# Shaping a helical minibinder against an AsnC family regulator

We start with an 87-residue minibinder that lays two helices against its target, a transcriptional regulator of the AsnC family, or possibly one domain of it.

Target sequence: MDGAGLDHIDQKILAELTKNARVSHAELAGRVLLSRNAVRQRVDRLERQGYIQGYTIVAGSVGQSMVSAFLMIYRKDRMRGADVLAALRTIPEVVLCDVLSGDFDLLVRLEARSLDRVQEIWEQIAALPGVGDTVTALTLSNVIRRQGSDGPGTAGP

Starting binder: DREEYERLVAELKRTMRAMDRAHRAYVRAEERIERRERRRRRRRGGEESEEEERARERRHARYRRRNEPASERVKELYERIMALLAQ

Structure prediction before any mutation:
């Protein structure tokens, strides 16, 4: 069965929104040669079908440098895995959590306002009942960072 | 210079690994104490006492005090590394 669900126009709409999520449906309509209503219907479908899962902003650091770190976690009790994930969801500085097939079970990326806050978070996580071992590594530089969300007027690479 | 950068990064890694080990040891020791105290409470039929809570707080404060020099060294190393990278 054909399960793609994306045609050329859908792909162009996604590309335009990735460049500028604030582009109006009227402007999109001109770019893809559809009516405003047809664009609205396509955007709504892309949202319902999960091709657009949400919108966000790229917030700046106002007057403060951010500290980034990775936390690698080995869970000691799979029956408590959901508790660890639930706890991670409550920490706003956790910006990514991947479940892995390798030696470590979870890879967590932290972005915090201070090293003290990073230490608080990793100690909190390391003390969770389902967590066995942890390794914390501070990010010293971002050598490659590829994002599809750079909009017009932002400084890009 | 590059040699200084590499020396600072190596020390940062060693210091953070030592902090991870120390915290893991602290957590494991706390788990052992809690298991023992829970067994006593079940035998007696009671809840955690104020004395048990105060003892836990004292152990936590001791851990933090012993870890503070390493935590401060990490901050110093991180700042020096960031300064080198900004050049």
């Amino acid at each position: 069965m054909d399960g793609a669900g994306l045609d050329h126009i859908d792909q162009k709409i996604l590309a335009e929104l990735t460049k500028n999520a604030r582009v109006s449906h009227a402007e999109l309509a001109g770019r893809v040669l559809l009516s405003r209503n047809a664009v609205r219907q396509r955007v709504d479908r892309l949202e319902r079908q999960g091709y657009i899962q949400g919108y966000t902003i790229v917030a700046g650091s106002v007057g403060q440098s951010m500290v980034s770190a990775f936390l690698m976690i080995y869970r000691k009790d799979r029956m408590r895995g959901a508790d660890v994930l639930a706890a991670l969801r409550t920490i706003p500085e956790v910006v990514l959590c991947d479940v892995l097939s390798g030696d470590f079970d979870l890879l967590v990326r932290l972005e915090a306002r201070s090293l003290d806050r990073v230490q608080e978070i990793w100690e909190q996580i390391a003390a969770l009942p389902g967590v066995g071992d942890t390794v914390t590594a501070l990010t010293l530089s971002n050598v490659i960072r590829r994002q599809g969300s750079d909009g017009p007027g932002t400084a890009g690479p | 210079d590059r040699e200084e950068y590499e020396r600072l990064v190596a020390e940062l890694k060693r210091t953070m690994r030592a902090m991870d080990r120390a915290h893991r040891a602290y957590v494991r020791a706390e788990e052992r104490i809690e298991r023992r105290e829970r067994r006593r409470r079940r035998r007696r039929g009671g809840e955690e006492s104020e004395e048990e809570e105060r003892a836990r707080e004292r152990r936590h404060a001791r851990y933090r005090r012993r870890n503070e020099p390493a935590s401060e060294r990490v901050k110093e190393l991180y700042e020096r590394i960031m300064a080198l990278l900004a050049q």

The binder's first helix runs across a target helix and the neighboring strand. V9, L12 and M16 cover the target's L140, L138 and T136, while M19, H23 and V27 lie along its W122, E123, A126 and A127. The binder's R24 and R28 pair with target D133.

From the second helix, Y63, S71 and K75 make polar contacts with target E123, Q119 and D116, respectively. Binder Y78, I81, M82 and L85 cover a hydrophobic patch formed by the target's V67, L115, L138 and L140.

All structures and outcomes here are computed, so they describe predicted interface quality, untested by experiment. Each mutant is compared with the parent sequence, meaning the best design so far, and every change is made in the binder.

## 1. Y5W and M16Q

The predicted effect is strongly negative. Position 5 only grazes target L140 with either ring. M16, however, rests against target T136 and L138, whereas glutamine just brushes T136, and the binder's Y63 and Y78 also lose packing. A polar amide probably covers this surface poorly, though the paired changes prevent firm blame.

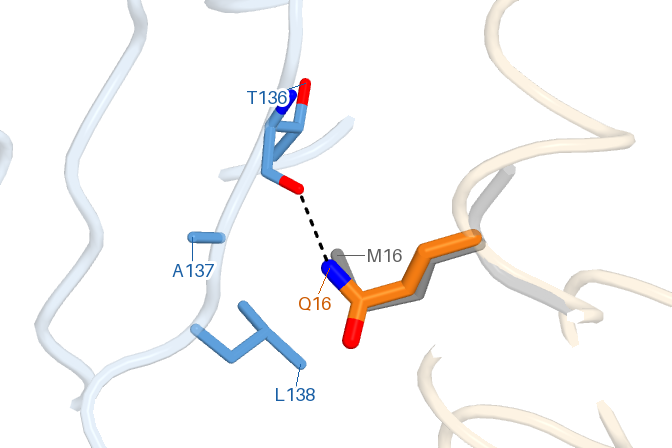
M16Q beside target T136, A137 and L138, with the old side chain in gray, the new one in orange and target residues in blue. Only one of the repeated predictions is pictured each time, with dashes for its possible hydrogen bonds; the description keeps to bonds found in a majority of the models.

## 2. L12I and K75M

This pair has a large negative predicted effect. In the parent sequence, L12 touches target L138, and K75 lies against target L115 while forming a salt bridge with D116. Methionine cannot keep that bridge, and isoleucine branches closer to the backbone. Either might matter, but the mutant cannot be placed reliably on the target, so its contacts are unknown.

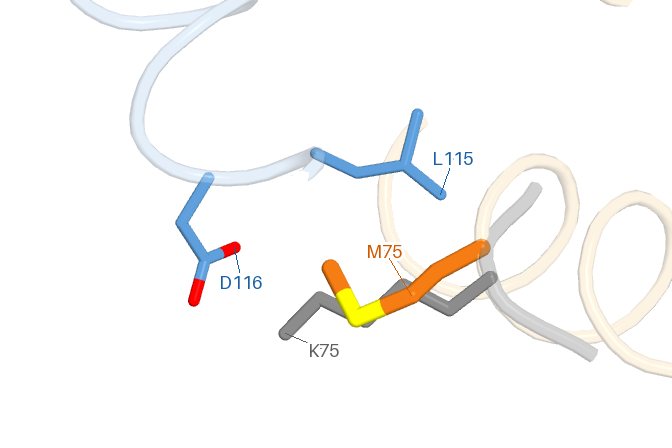
K75M with target L115 and D116.

## 3. E31P

Here the prediction is negative. E31 forms a salt bridge with target K76, and proline makes no stable contact in its place. Proline also lacks the backbone NH that a helix uses for hydrogen bonding, so it may disturb the helix as well.

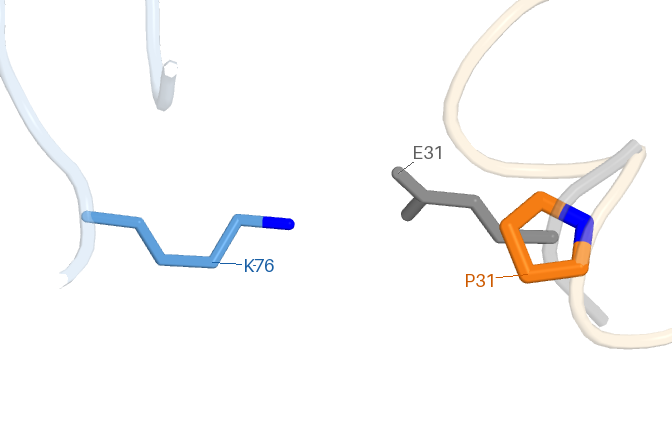
E31P with target K76.

## 4. H23L and E31R

The predicted effect is positive, and this mutant becomes the parent sequence. Leucine keeps histidine's contacts with target W122, E123 and A126, using a wholly nonpolar side chain. Arginine gives up the salt bridge and brings a like charge near target K76, but it hydrogen-bonds to the backbone of target A126, L128 and V131.

Carbonyls exposed at a helix end are good partners for arginine, which may outweigh the repulsion. Elsewhere, binder V27 gains contact with target A126, while L12 loses its packing and D20 its backbone bond to target T136. We cannot divide the credit between the two changes.

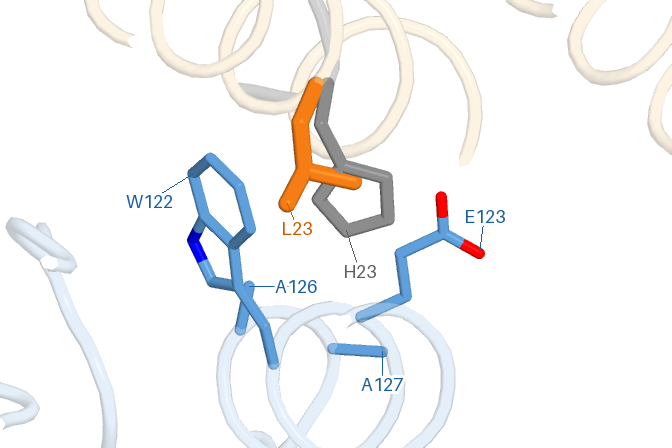
H23L among target W122, E123, A126 and A127.

## 5. L12W and Y63K

These changes give a sharply negative prediction. Tryptophan presses on target L138 and L140, which leucine now only skims. Lysine replaces tyrosine's packing and hydrogen bond at target E123 with a salt bridge. Meanwhile, binder V9, M16 and M19 all lose contacts, suggesting that the bulky ring may prop the first helix away.

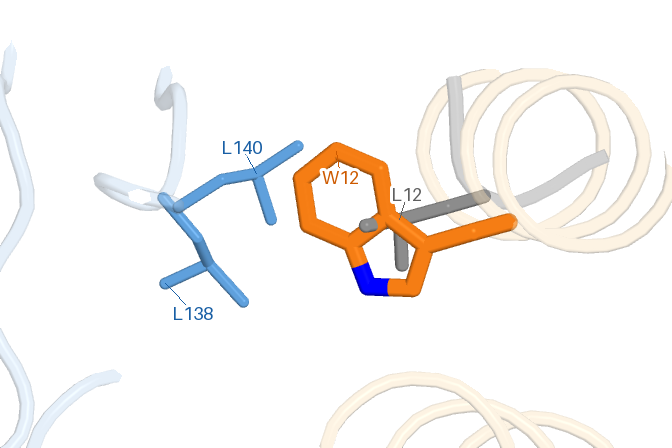
L12W with target L138 and L140.

## 6. S71Y and K75Y

The predicted effect is heavily negative. The hydrogen bond from S71 to target Q119 disappears, as does the salt bridge from K75 to target D116. The binder adopts a different pose, with Y71 against target S68, F70 and A137 through T139, and Y75 against F70. Two large rings may simply not fit the original arrangement.

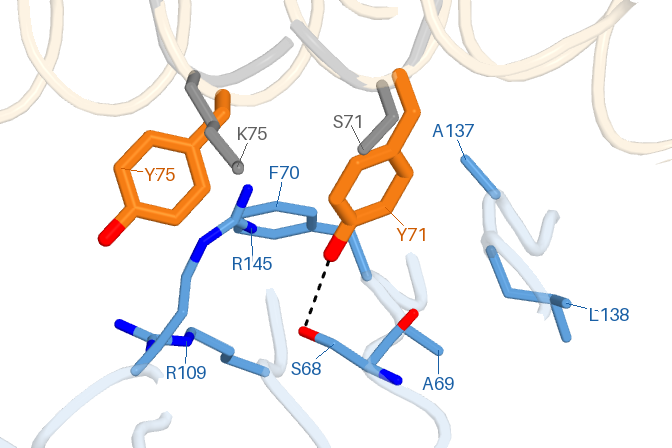
S71Y and K75Y, with the old binder laid onto the new pose, near target S68, A69, F70, R109, A137, L138 and R145.

## 7. L23W and R24Y

Again we see a large negative predicted effect. Tryptophan touches the same target residues as L23, and tyrosine trades the salt bridge with target D133 for hydrogen bonds to D133 and T134. Binder M19 and Y63 lose their packing against target W122 and E123. Crowding and the missing charge pair are both plausible causes.

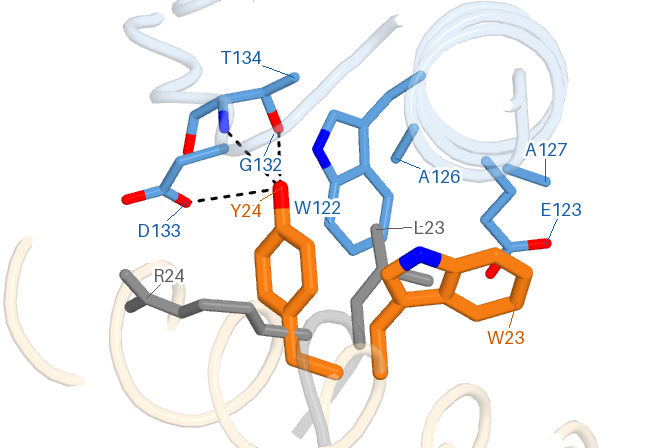
L23W and R24Y with target W122, E123, A126, A127 and G132 through T134.

## 8. M16E and R24K

For this mutant, the predicted effect is negative. Lysine preserves the salt bridge with target D133. Glutamate still touches target L138 and bonds to its backbone, but loses methionine's contact with T136. Together with M16Q, this hints that position 16 prefers a nonpolar side chain, although neither change is tested alone.

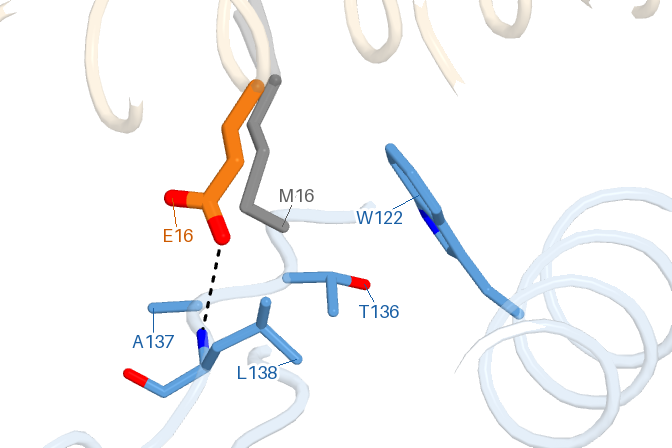
M16E near target W122, T136, A137 and L138.

## 9. R31V

On its own, this change has a negative predicted effect. Valine removes the like charge near target K76, but is too short to reach the target and cannot replace arginine's bonds to the A126, L128 and V131 backbone. A new hydrogen bond from binder D20 to target T134 does not compensate. Arginine's bonds therefore appear worth the unfavorable charge.

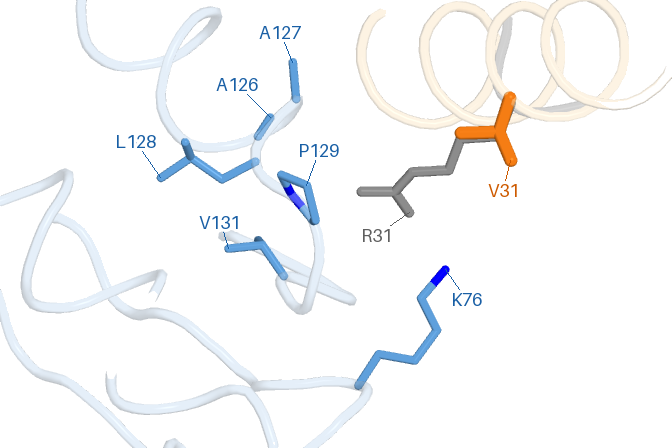
R31V with target K76, A126 through P129, and V131.

## 10. N67M

The predicted effect is neutral, so the parent sequence stays. Asparagine lightly touches target Q119 and E123, and methionine only brushes Q119. This position seems too peripheral for added hydrophobicity to help.

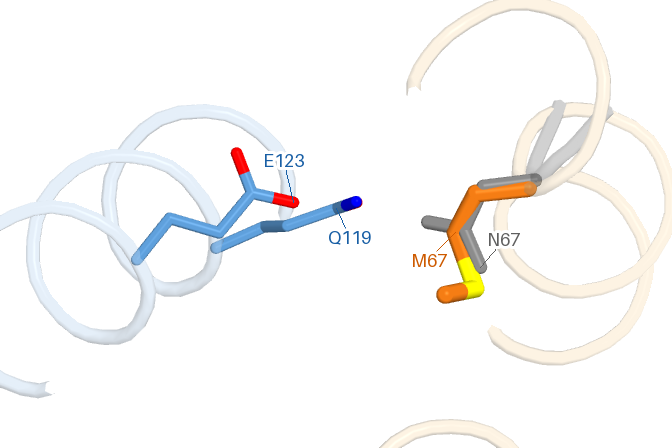
N67M near target Q119 and E123.

## 11. Y63W

This swap comes out neutral in the prediction. Tyrosine lies against target E123 and hydrogen-bonds to it, while tryptophan hardly reaches it. That interaction is apparently dispensable, at least with another aromatic residue in place.

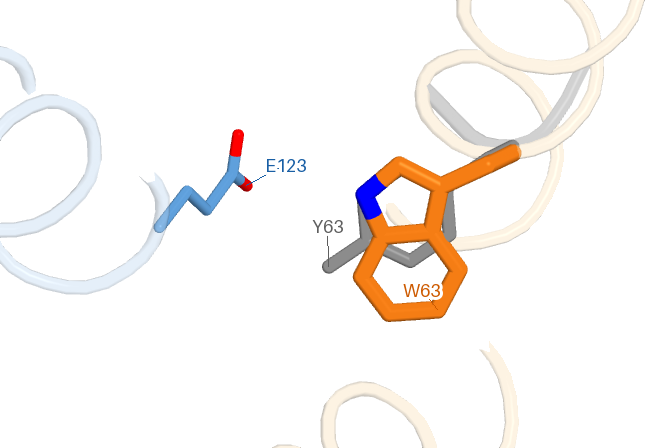
Y63W with target E123.

## 12. V27A and R64K

Together these have a negative predicted effect. Lysine keeps the salt bridge that R64 makes with target E123. Valine covers target A126 and A127, but alanine only grazes A126, and binder R31 loses its backbone hydrogen bonds. V27 may help seat the helix so that R31, one turn along, can reach its partners.

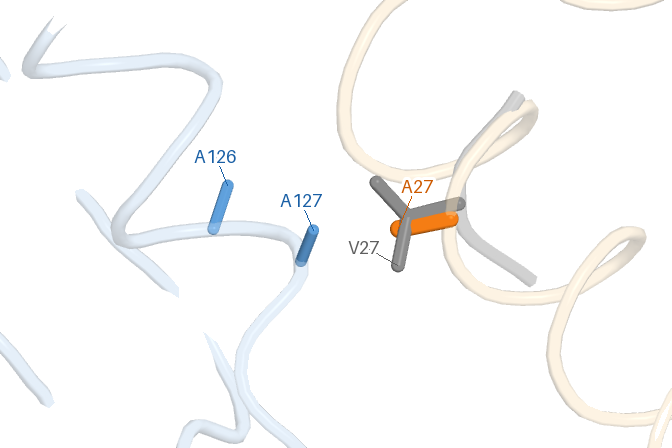
V27A with target A126 and A127.

## 13. D20Q

The predicted effect is positive, and we carry this change forward in the parent sequence. Like aspartate, glutamine rests against target W122, but it adds a hydrogen bond to the backbone of target T134. It is longer, uncharged and able to donate hydrogen bonds, all of which plausibly suit a strand edge beside an aromatic ring.

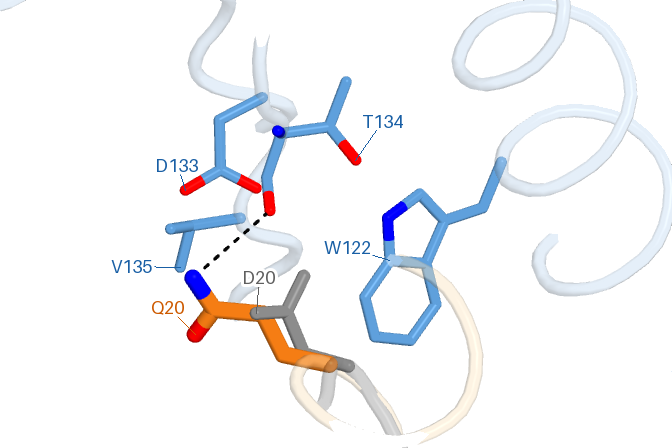
D20Q with target W122, D133, T134 and V135.

## 14. R14A and A70D

The prediction here is neutral. Neither position makes a lasting contact with the target before or after, which probably explains why the shifts in charge matter little.

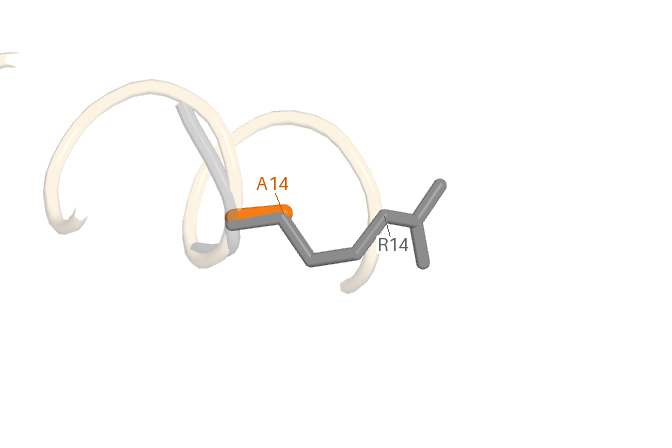
R14A, with no target residue close enough to draw.

## 15. E53R and M82Q

This pair also has a neutral predicted effect. Position 53 stays clear of the target. At position 82, packing against target L140 gives way to a hydrogen bond with its backbone. Binder I81 loses contact with L140, while K75 gains packing against target D116, so gains and losses may cancel.

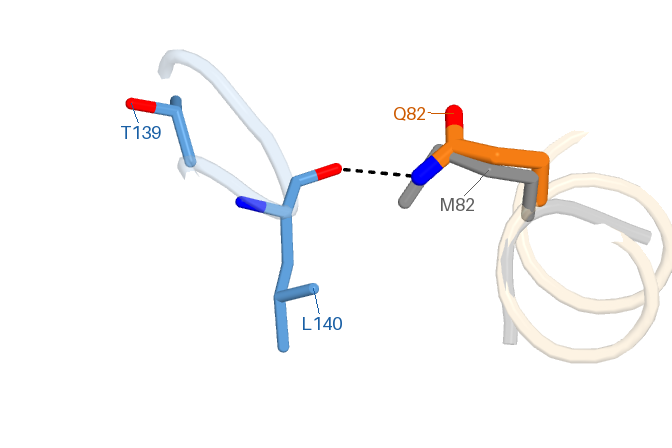
M82Q with target T139 and L140.

## 16. E3A

The predicted effect is neutral. Near the start of the first helix, neither glutamate nor alanine engages the target.

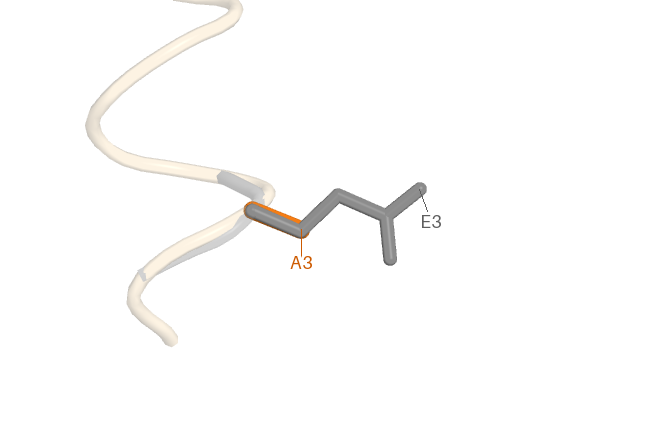
E3A, with no target residue near enough to show.

## 17. Y78S and I81S

These serines have a negative predicted effect. Y78 spans target V67, L115 and L140, whereas serine only skims L138 and L140. Position 81 still touches L140. Elsewhere in the binder, V9 and Y63 lose contacts as L12 and H60 gain them. Uncovering the hydrophobic patch beneath the tyrosine is the likeliest cost, though both changes may contribute.

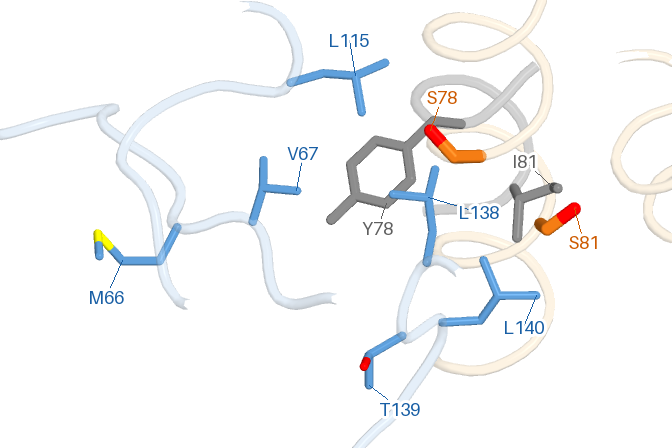
Y78S and I81S with target M66, V67, L115, L138, T139 and L140.

## 18. A70D and S71T

The predicted effect is neutral, leaving the parent sequence as it is. Position 70 remains out of contact, and threonine keeps serine's hydrogen bond to target Q119. Binder Y63 loses its bond to target E123 at no evident cost, consistent with Y63W.

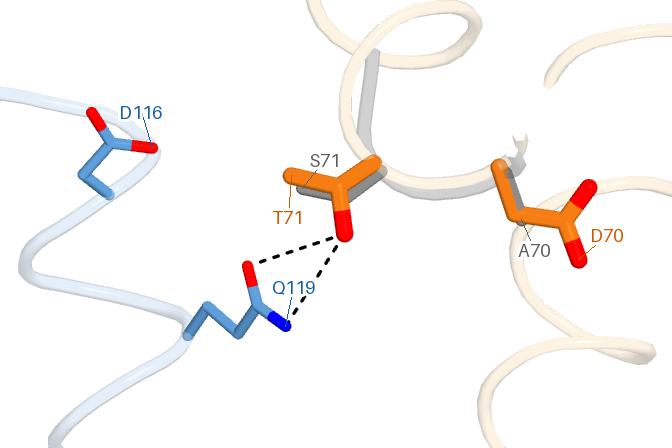
S71T and A70D near target D116 and Q119.

## The best design and what this target wants

The best design carries D20Q, H23L and E31R. Its modelled interface is confident, and the predicted effect relative to the start is strongly positive.

Final binder: DREEYERLVAELKRTMRAMQRALRAYVRAERRIERRERRRRRRRGGEESEEEERARERRHARYRRRNEPASERVKELYERIMALLAQ

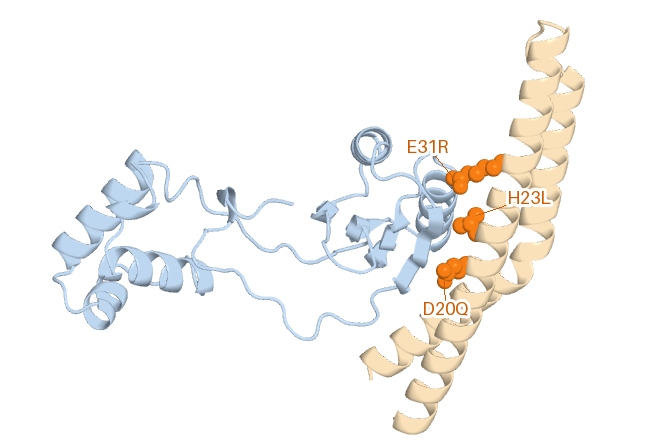
The final complex, with the target in pale blue, the binder in pale orange and side chains that differ from the start as orange spheres.

The predictions favor hydrophobic cover in two regions. Binder V9, M16, Y78, I81, M82 and L85 cover the target surface around L115, L138 and L140, while M19, L23 and V27 follow the target helix from W122 to A127. Methionine at 16, valine at 27 and a large ring at 78 look worth keeping, though that evidence comes from paired changes.

They also favor long side chains that reach the target's backbone: glutamine at binder position 20 for T134, and arginine at 31 for A126, L128 and V131. The better designs retain positive charges at 24 and 75, facing target D133 and D116, and a small hydroxyl at 71, facing Q119.

The models argue against proline or valine at 31, and against combinations that put bulky aromatics at 12, 23, 24, 71 or 75, make 16 polar, or shrink 27 or 78. The changes tried at binder positions 3, 14, 53, 63 (to tryptophan), 67, 70 and 82 make little predicted difference.